Interviewer: A histidine flanked in sequence by a tryptophan and another histidine marks this site on a cytochrome c family protein from Pseudomonadota. The binder is a nanobody, numbered sequentially rather than by an antibody scheme.

The target: MKRLVFIAGGGAALIGAALYAYTTVSAETDRVVLKDTDPVIVALGASVYEANCASCHGANLEGQANWRSPDEDGRLPAPPHDETGHTWHHDGDTLFRLTKYGTGALIGDPDYASNMPIYEGVLSDEEIIAVLSYIKSTWPDDVRARHDEMENRQ

The starting binder: QVQLQESGGGLVQPGGSLRLSCAASGRGFSLFAMGWFRQAPGKGREFVASISGSGDFTDYTDSVKGRFTISRDNAKNTMYLQMNNLKPEDTATYYCARLLLDLLSPDEELYDHWGQGTQVTVSS

Modelled complex:
């Protein structure tokens, strides 16, 4: 008669601990590193960029006019992805998370206004890595080297 | 909503040093460039220094170059201004500010959040 209560409690605690450990391990396992020297990845990235990014960021990565100033709605125009912009100021993992989840999610502000789509469920992780790798591959040698230095300090 | 709080101001003799701190609340500190501005009595607010979100890129106004060093510790959500070889003309209220985007700029209109300021006084 005393045996029925403790079996259910023990099982739930073990399942809860396993789920907690799984979520913490998964959150810490993979830092995205860009693959800007892999010609296969870069070629995929070029295709993804043309299909999903070029209409706003420019076929030559030049961005939109007046991109440094918010518009009347407080939204930023699409910045360049070349060396004149600020894409290369972020490491590959940050760029990946911004592209996949958006700035609002990363800062905990669901009302953050942005014209850039969130790509979770639209592009695969491999496609997001590929497009960012393509973008980096277009940067001048000194810019790529500085970005590599930032990546290595991670 | 981010809030910025400066500290580390004070009274110092010419040639002395101070280190200012700017503590930021909220998430995503490393996504934004930050800057320091100063305002002397009877003057407009002027740009001092800026730093990118990663901390890898910095810019300075000419009058402080070589004497002031901007830095940040993203694990502590804190930006710093190390001020060496202070001069009477460095006397001002110093403000930290967050840029709308991760791009260095001296243009105060591009900063969307400001601290309350900390007083630095350099006098013999």
């Amino acid at each position: 008669m005393k045996r029925l209560v403790f079996i259910a409690g023990g099982g739930a605690a073990l399942i809860g601990a396993a789920l907690y450990a799984y979520t913490t391990v998964s959150a810490e396992t993979d830092r995205v590193v860009l693959k800007d020297t892999d010609p296969v990845i870069v070629a995929l990235g070029a295709s993804v960029y043309e299909a999903n990014c070029a209409s706003c960021h420019g076929a030559n990565l030049e961005g939109q006019a007046n991109w440094r100033s918010p518009d009347e709605d407080g939204r930023l125009p699409a910045p360049p992805h070349d060396e004149t912009g600020h894409t290369w100021h972020h490491d590959g993992d940050t760029l990946f998370r911004l592209t996949k989840y958006g700035t609002g999610a990363l800062i905990g502000d669901p009302d953050y206004a942005s014209n850039m789509p969130i790509y979770e469920g639209v592009l695969s992780d491999e496609e997001i890595i590929a497009v960012l790798s393509y973008i980096k591959s277009t940067w001048p040698d000194d810019v790529r080297a500085r970005h590599d230095e930032m990546e290595n300090r991670q | 909503q981010v809030q910025l709080q400066e500290s580390g101001g004070g009274l110092v003799q010419p040639g002395g040093s101070l280190r200012l701190s700017c503590a930021a609340s909220g998430r995503g500190f490393s996504l934004f460039a930050m800057g320091w501005f100063r305002q002397a009595p009877g003057k407009g607010r002027e740009f001092v220094a800026s730093i990118s979100g990663s901390g890898d890129f910095t810019d300075y106004t000419d009058s402080v170059k070589g004497r002031f060093t901007i830095s940040r510790d993203n694990a502590k959500n804190t930006m710093y201004l190390q001020m060496n070889n202070l001069k009477p003309e460095d006397t001002a209220t110093y403000y930290c500010a967050r840029l709308l985007l991760d791009l260095l700029s001296p243009d105060e209109e591009l900063y969307d959040h400001w601290g309350q300021g900390t007083q630095v006084t350099v006098s013999s």

How do they meet?

Designer: Every structure and binding effect here comes from computation, not measurement. That histidine is the target's His89, which touches the binder's Phe57 in CDR2 and Asp102 in CDR3. CDR3 also covers the target's Trp67, Arg68, Pro70, Leu76, His86 and His90, while CDR1 rests on its Leu98, Leu106 and Ile107.

Interviewer: The first step combines G28S, L103K and L104Q. The binder's Leu103 packs against the target's Trp67, Arg68 and His86, while Gly28 grazes its Leu106 and Ile107, and Leu104 its Arg68. Should we expect improvement?

Designer: No, expect a decline. The variant has no reliable pose, so its contacts are unknown. A lysine near the positive Arg68 may be unfavorable, but the substitutions cannot be separated.

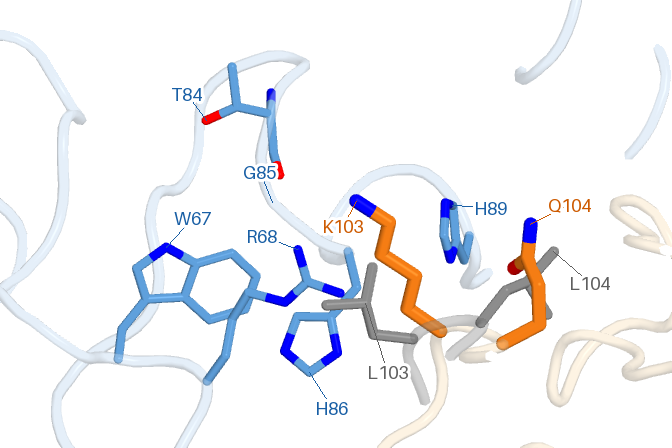
L103K and L104Q laid onto the earlier pose near Trp67, Arg68 and His86, with old side chains gray, new ones orange and target residues blue. In every panel, a dashed line is a polar contact in that particular model; the text goes by what most predictions agree on, which may be fewer bonds.

Interviewer: Does L103Q, changing only that leucine against the target's Trp67, Arg68 and His86, reduce binding?

Designer: No, predicted binding holds. Glutamine keeps the same partners, and the binder's Leu101 gains contact with Trp67. A neutral polar side chain apparently fits too. The starting design remains the running best.

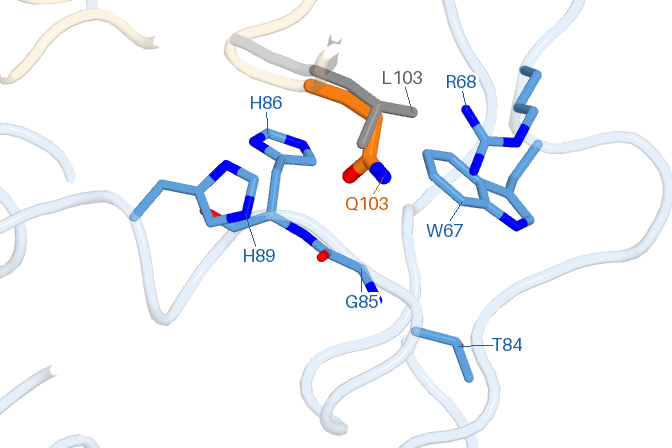
L103Q beside the target's Trp67, Arg68 and His86.

Interviewer: In CDR2, Ser54 brushes the target's His89 and Met150. Is S54D an improvement over the running best?

Designer: No, it's predicted to be on par. The aspartate only skims His89, and the binder's Asp102 loses its hydrogen bond to the target's His90. The added charge seems to find no partner, and it is not kept.

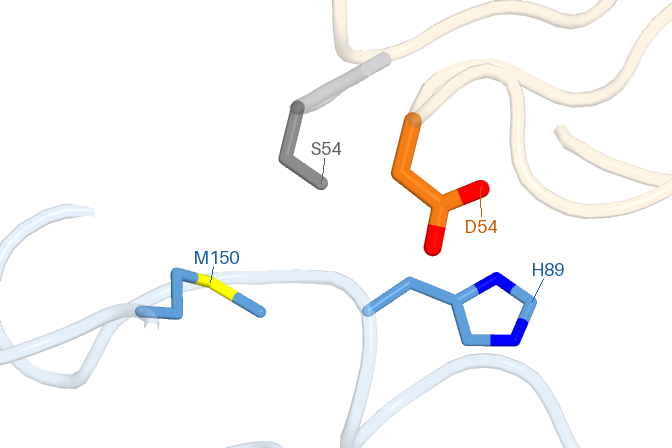
S54D near the target's His89 and Met150.

Interviewer: The binder's Phe57 lies against the target's Trp88 and His89. If we introduced F57Y, should we expect a better binder?

Designer: No, expect no meaningful change. Tyrosine keeps both contacts and reaches the target's Arg146, while the binder's Asp102 now packs against His89. The shared aromatic ring probably does the work. Phenylalanine stays.

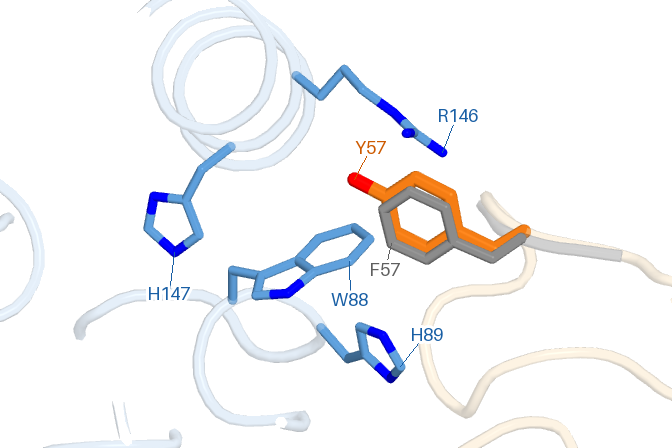
F57Y with the target's Trp88, His89 and Arg146.

Interviewer: Next come S52T, S54T and L100H. Both serines lightly touch the target's His89, Ser54 also its Met150, and Leu100 in CDR3 rests on its Pro70. Does this reduce binding?

Designer: No, it increases predicted binding, and this becomes the running best. Thr52 packs against His89 and Thr54 against Met150. His100 keeps Pro70, adds the target's Leu76 and hydrogen-bonds to the backbone of its Arg68, while the binder's Leu101 gains Trp67 and Arg68. Extra methyl groups and a polar ring plausibly tighten the fit, though this step cannot divide the credit.

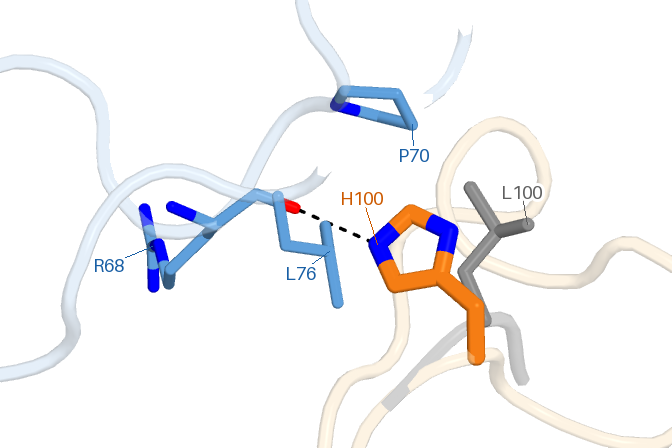
L100H among the target's Arg68, Pro70 and Leu76.

Interviewer: Leu110 in CDR3 makes only glancing contact with the target's Arg68 and Ser69. Is L110E an improvement?

Designer: Yes, a predicted improvement, and it is carried forward. Glu110 packs against Arg68 and forms a salt bridge with it, so pairing opposite charges is the likely reason. The binder's Leu104 backbone also bonds to Arg68, and Asp102 settles against the target's His86 and His89, although Thr54 loses its packing on Met150 and Phe57 on His89.

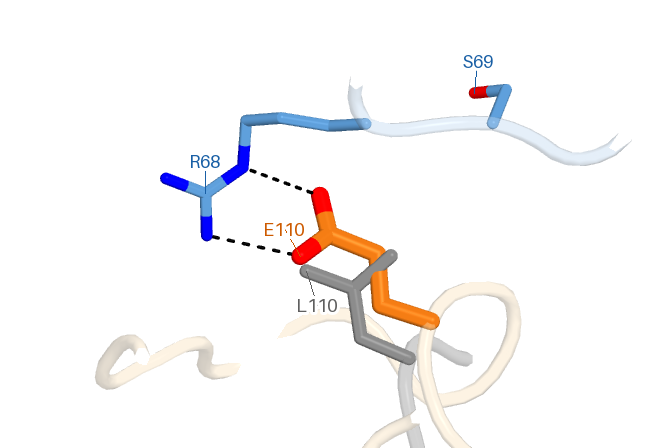
L110E beside the target's Arg68 and Ser69.

Interviewer: In CDR1, Arg27 hydrogen-bonds to the backbone of the target's Ala105 and packs against its Ile107. Should we expect R27T to help?

Designer: No, expect a decline. Threonine bonds to the backbone of the target's Leu106 and Ile107 instead, but the original contacts go, as do the binder's Leu104 bond to Arg68 and Asp102 packing on His89. Arginine's length may matter, letting it lie along a hydrophobic surface and still reach a backbone partner.

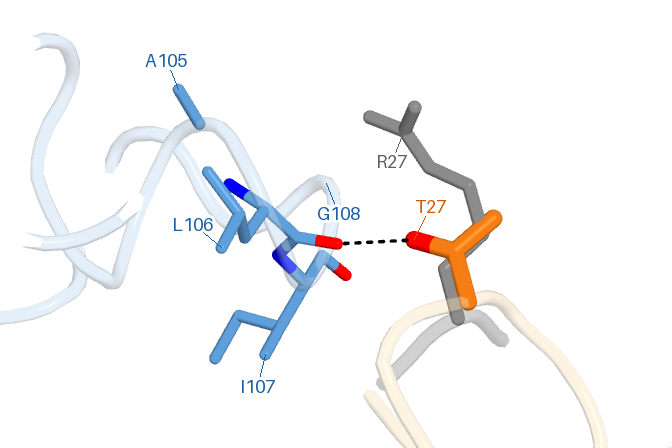
R27T near the target's Ala105, Leu106 and Ile107.

Interviewer: Asp56 in CDR2 forms a salt bridge with the target's Arg153. Does D56F reduce binding?

Designer: No, binding is expected to hold. The ring lies against the target's Glu149, Met150 and Arg153, apparently repaying the lost bridge with packing. Elsewhere, the binder's Thr54 and Phe57 recover their contacts, while Leu104 loses its bond to Arg68. The running best keeps Asp56.

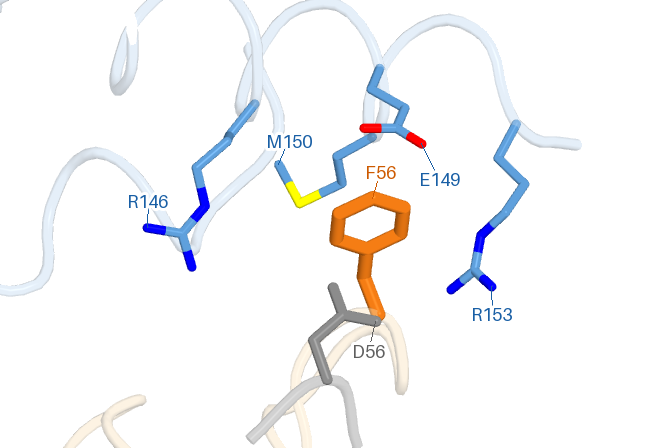
D56F against the target's Glu149, Met150 and Arg153.

Interviewer: The binder's His100 touches the target's Pro70 and Leu76 and bonds to its Arg68 backbone. Is H100F an improvement?

Designer: No, the prediction is a step backward. Phenylalanine keeps the packing but cannot make that hydrogen bond, and the binder's Leu104 loses its own bond to Arg68. This suggests that histidine's polar nitrogen matters as well as its ring.

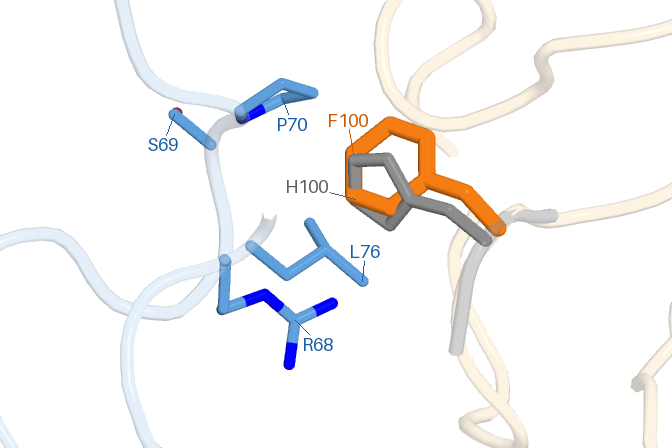
H100F beside the target's Arg68, Pro70 and Leu76.

Interviewer: Now L101I, D102H and L103H. Both leucines contact the target's Trp67, Arg68 and His86, and Leu101 also its Leu76. Asp102 nestles among its His86, His89 and His90, making backbone hydrogen bonds to the first two. Should we expect improvement?

Designer: No, expect a large decline, with no trustworthy pose. Two new rings and a branch next to the backbone may crowd this closely fitted stretch, but no single substitution can be blamed.

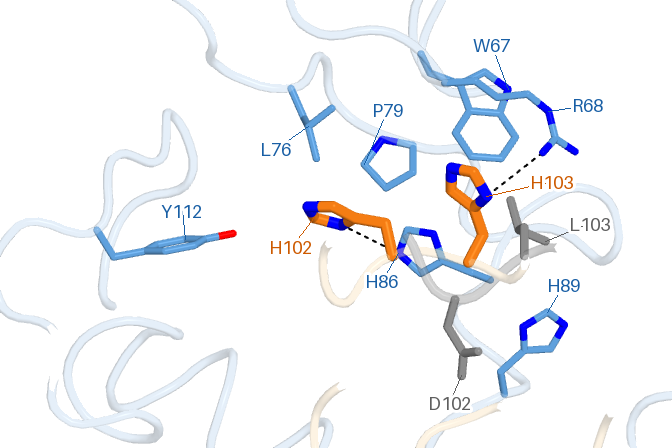
L103H and D102H near the target's Trp67, Arg68, His86 and His89.

Interviewer: L101N, L103K and E110R replace those same leucines and the glutamate paired with the target's Arg68. Do they reduce binding?

Designer: Yes, predicted binding falls sharply, again without a dependable pose. Plausibly, two new positive charges repel Arg68 while asparagine gives up hydrophobic packing. Both variants containing Lys103 fare poorly, but neither isolates it.

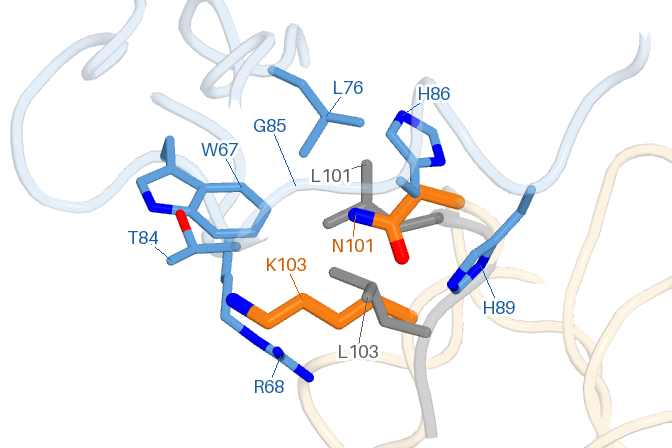
L103K and L101N laid onto the earlier pose near the target's Trp67, Arg68, Leu76 and His86.

Interviewer: Consider T52L, L101T and S105D. In the running best, Thr52 only skims the target's His89, Leu101 spans its Trp67, Arg68, Leu76 and His86, and Ser105 grazes its Arg68. Is this variant an improvement?

Designer: No, it's a predicted step backward. Leu52 packs against His89 and Asp105 makes a salt bridge with Arg68, but Thr101 retains only Leu76. The binder's Asp102 loses its backbone bond to His86, and Leu103 its packing there. Shortening residue 101 may loosen the loop more than the new contacts can repay.

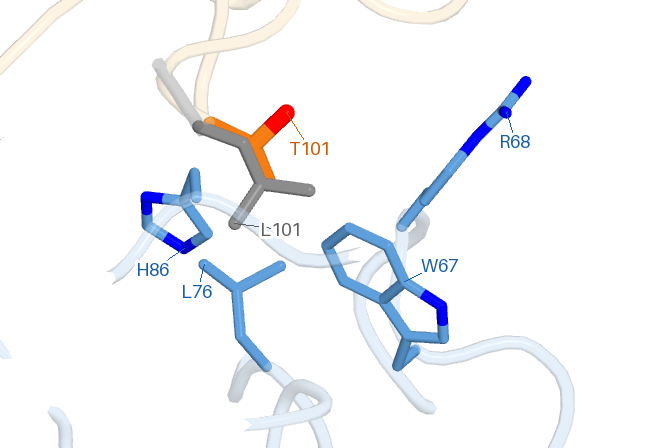
L101T with the target's Trp67, Arg68, Leu76 and His86.

Interviewer: Then A33G, D56F and E109K. Ala33 in CDR1 and Glu109 in CDR3 have no lasting target contact, and Asp56 pairs with the target's Arg153. Should we expect the binder to improve?

Designer: Yes, improvement is expected, and all three enter the running best. Phe56 again covers the target's Glu149, Met150 and Arg153. The binder's Thr52 and Phe57 pack against His89 and Thr54 against Met150, though Asp102 and Leu104 give up some contacts. D56F alone is neutral, and Gly33 and Lys109 touch nothing steadily, so the contacts don't explain the gain.

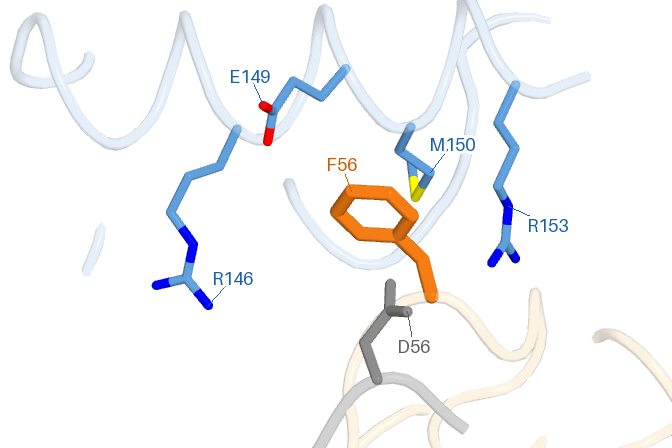
D56F beside the target's Arg146, Glu149, Met150 and Arg153.

Interviewer: What about G55A, F57L and S105V? Gly55 has no stable contact, Phe57 now touches the target's Trp88, His89 and Arg146, and Ser105 brushes its Arg68. Do they reduce binding?

Designer: Yes, the predicted reduction is large. Leu57 keeps Trp88 and His89 but loses Arg146, and the binder's Phe56 trades Arg153 for Arg146. Ala55 still lacks a steady partner, and Val105 only brushes Arg68. Losing the aromatic ring or glycine's flexibility could unsettle CDR2, but neither is tested alone.

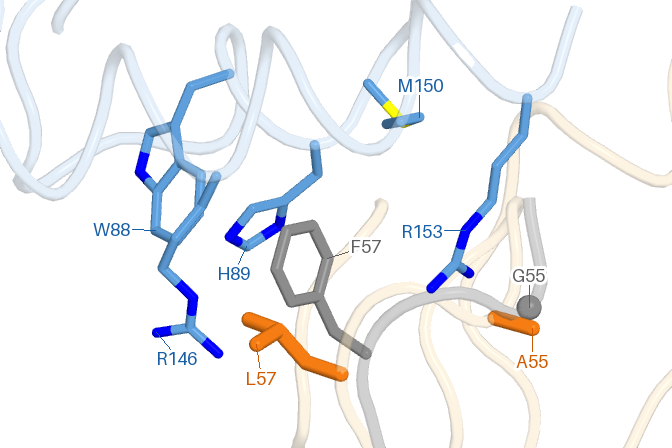
F57L and G55A near the target's Trp88, His89, Arg146 and Arg153.

Interviewer: Take F56D, D102N and E110L. Phe56 covers the target's Glu149, Met150 and Arg153, Asp102 hydrogen-bonds with its His89 and His90, and Glu110 pairs with its Arg68. Is this an improvement?

Designer: No, it's predicted to be a long step backward. Asp56 restores the bridge to Arg153, and Asn102 bonds with the target's His86, His89 and His90. Leu110 touches Arg68 but cannot pair with its charge. Given the earlier gain from L110E, that reversal probably contributes, and neutralizing Asp102 may too, despite asparagine's hydrogen bonds.

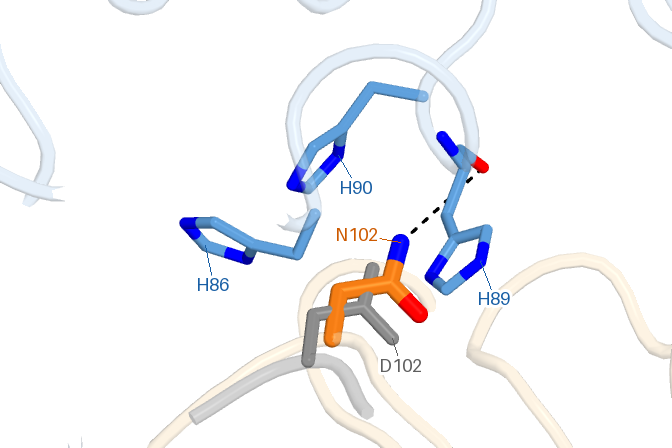
D102N among the target's His86, His89 and His90.

Interviewer: Now L31I, T52N and L104S. Leu31 in CDR1 rests on the target's Leu98 and Leu106, Thr52 on its His89, and Leu104 grazes its Arg68. Should we expect improvement?

Designer: No, expect a steep decline. Ile31 exchanges Leu98 for the target's Ile107, Asn52 scarcely reaches His89, and Ser104 has no steady contact. The loss of nonpolar packing in all three loops may add up.

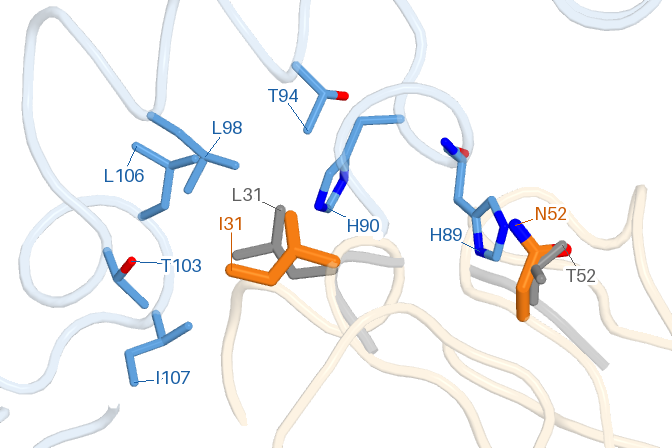
L31I and T52N near the target's His89, Leu98, Leu106 and Ile107.

Interviewer: Which design comes out best overall?

Designer: The one carrying A33G, S52T, S54T, D56F, L100H, E109K and L110E. It is predicted to bind far better than the start, with moderate confidence in its interface.

Its sequence: QVQLQESGGGLVQPGGSLRLSCAASGRGFSLFGMGWFRQAPGKGREFVASITGTGFFTDYTDSVKGRFTISRDNAKNTMYLQMNNLKPEDTATYYCARLHLDLLSPDEKEYDHWGQGTQVTVSS

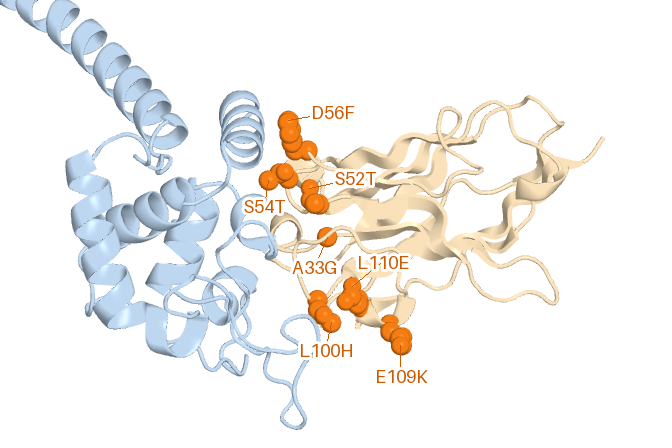
The final complex, with the target pale blue, the binder pale orange and side chains that differ from the start as orange spheres.

Interviewer: So what does this target want from a binder?

Designer: Around the target's Arg68, the predictions favor an acid at binder position 110 and a hydrogen-bonding ring at 100, the choices best supported by single substitutions along with the long Arg27 against the target's Ala105 and Ile107. Leu101 and Leu103 cover its Trp67 and His86, with glutamine tolerated at 103, and Asp102 engages its His89 and His90.

In CDR2, they favor threonines at 52 and 54 and an aromatic at 57 against the target's Trp88 and His89, while 56 accepts either a salt bridge or ring packing. Leu31 and Phe32 cover the target's hydrophobic Leu98, Leu106 and Ile107.

They disfavor threonine at 27 and phenylalanine at 100. Less certainly, because the evidence comes from combined substitutions, they argue against positive charge near Arg68, smaller or polar residues at 101, and crowding the stretch from 101 to 103.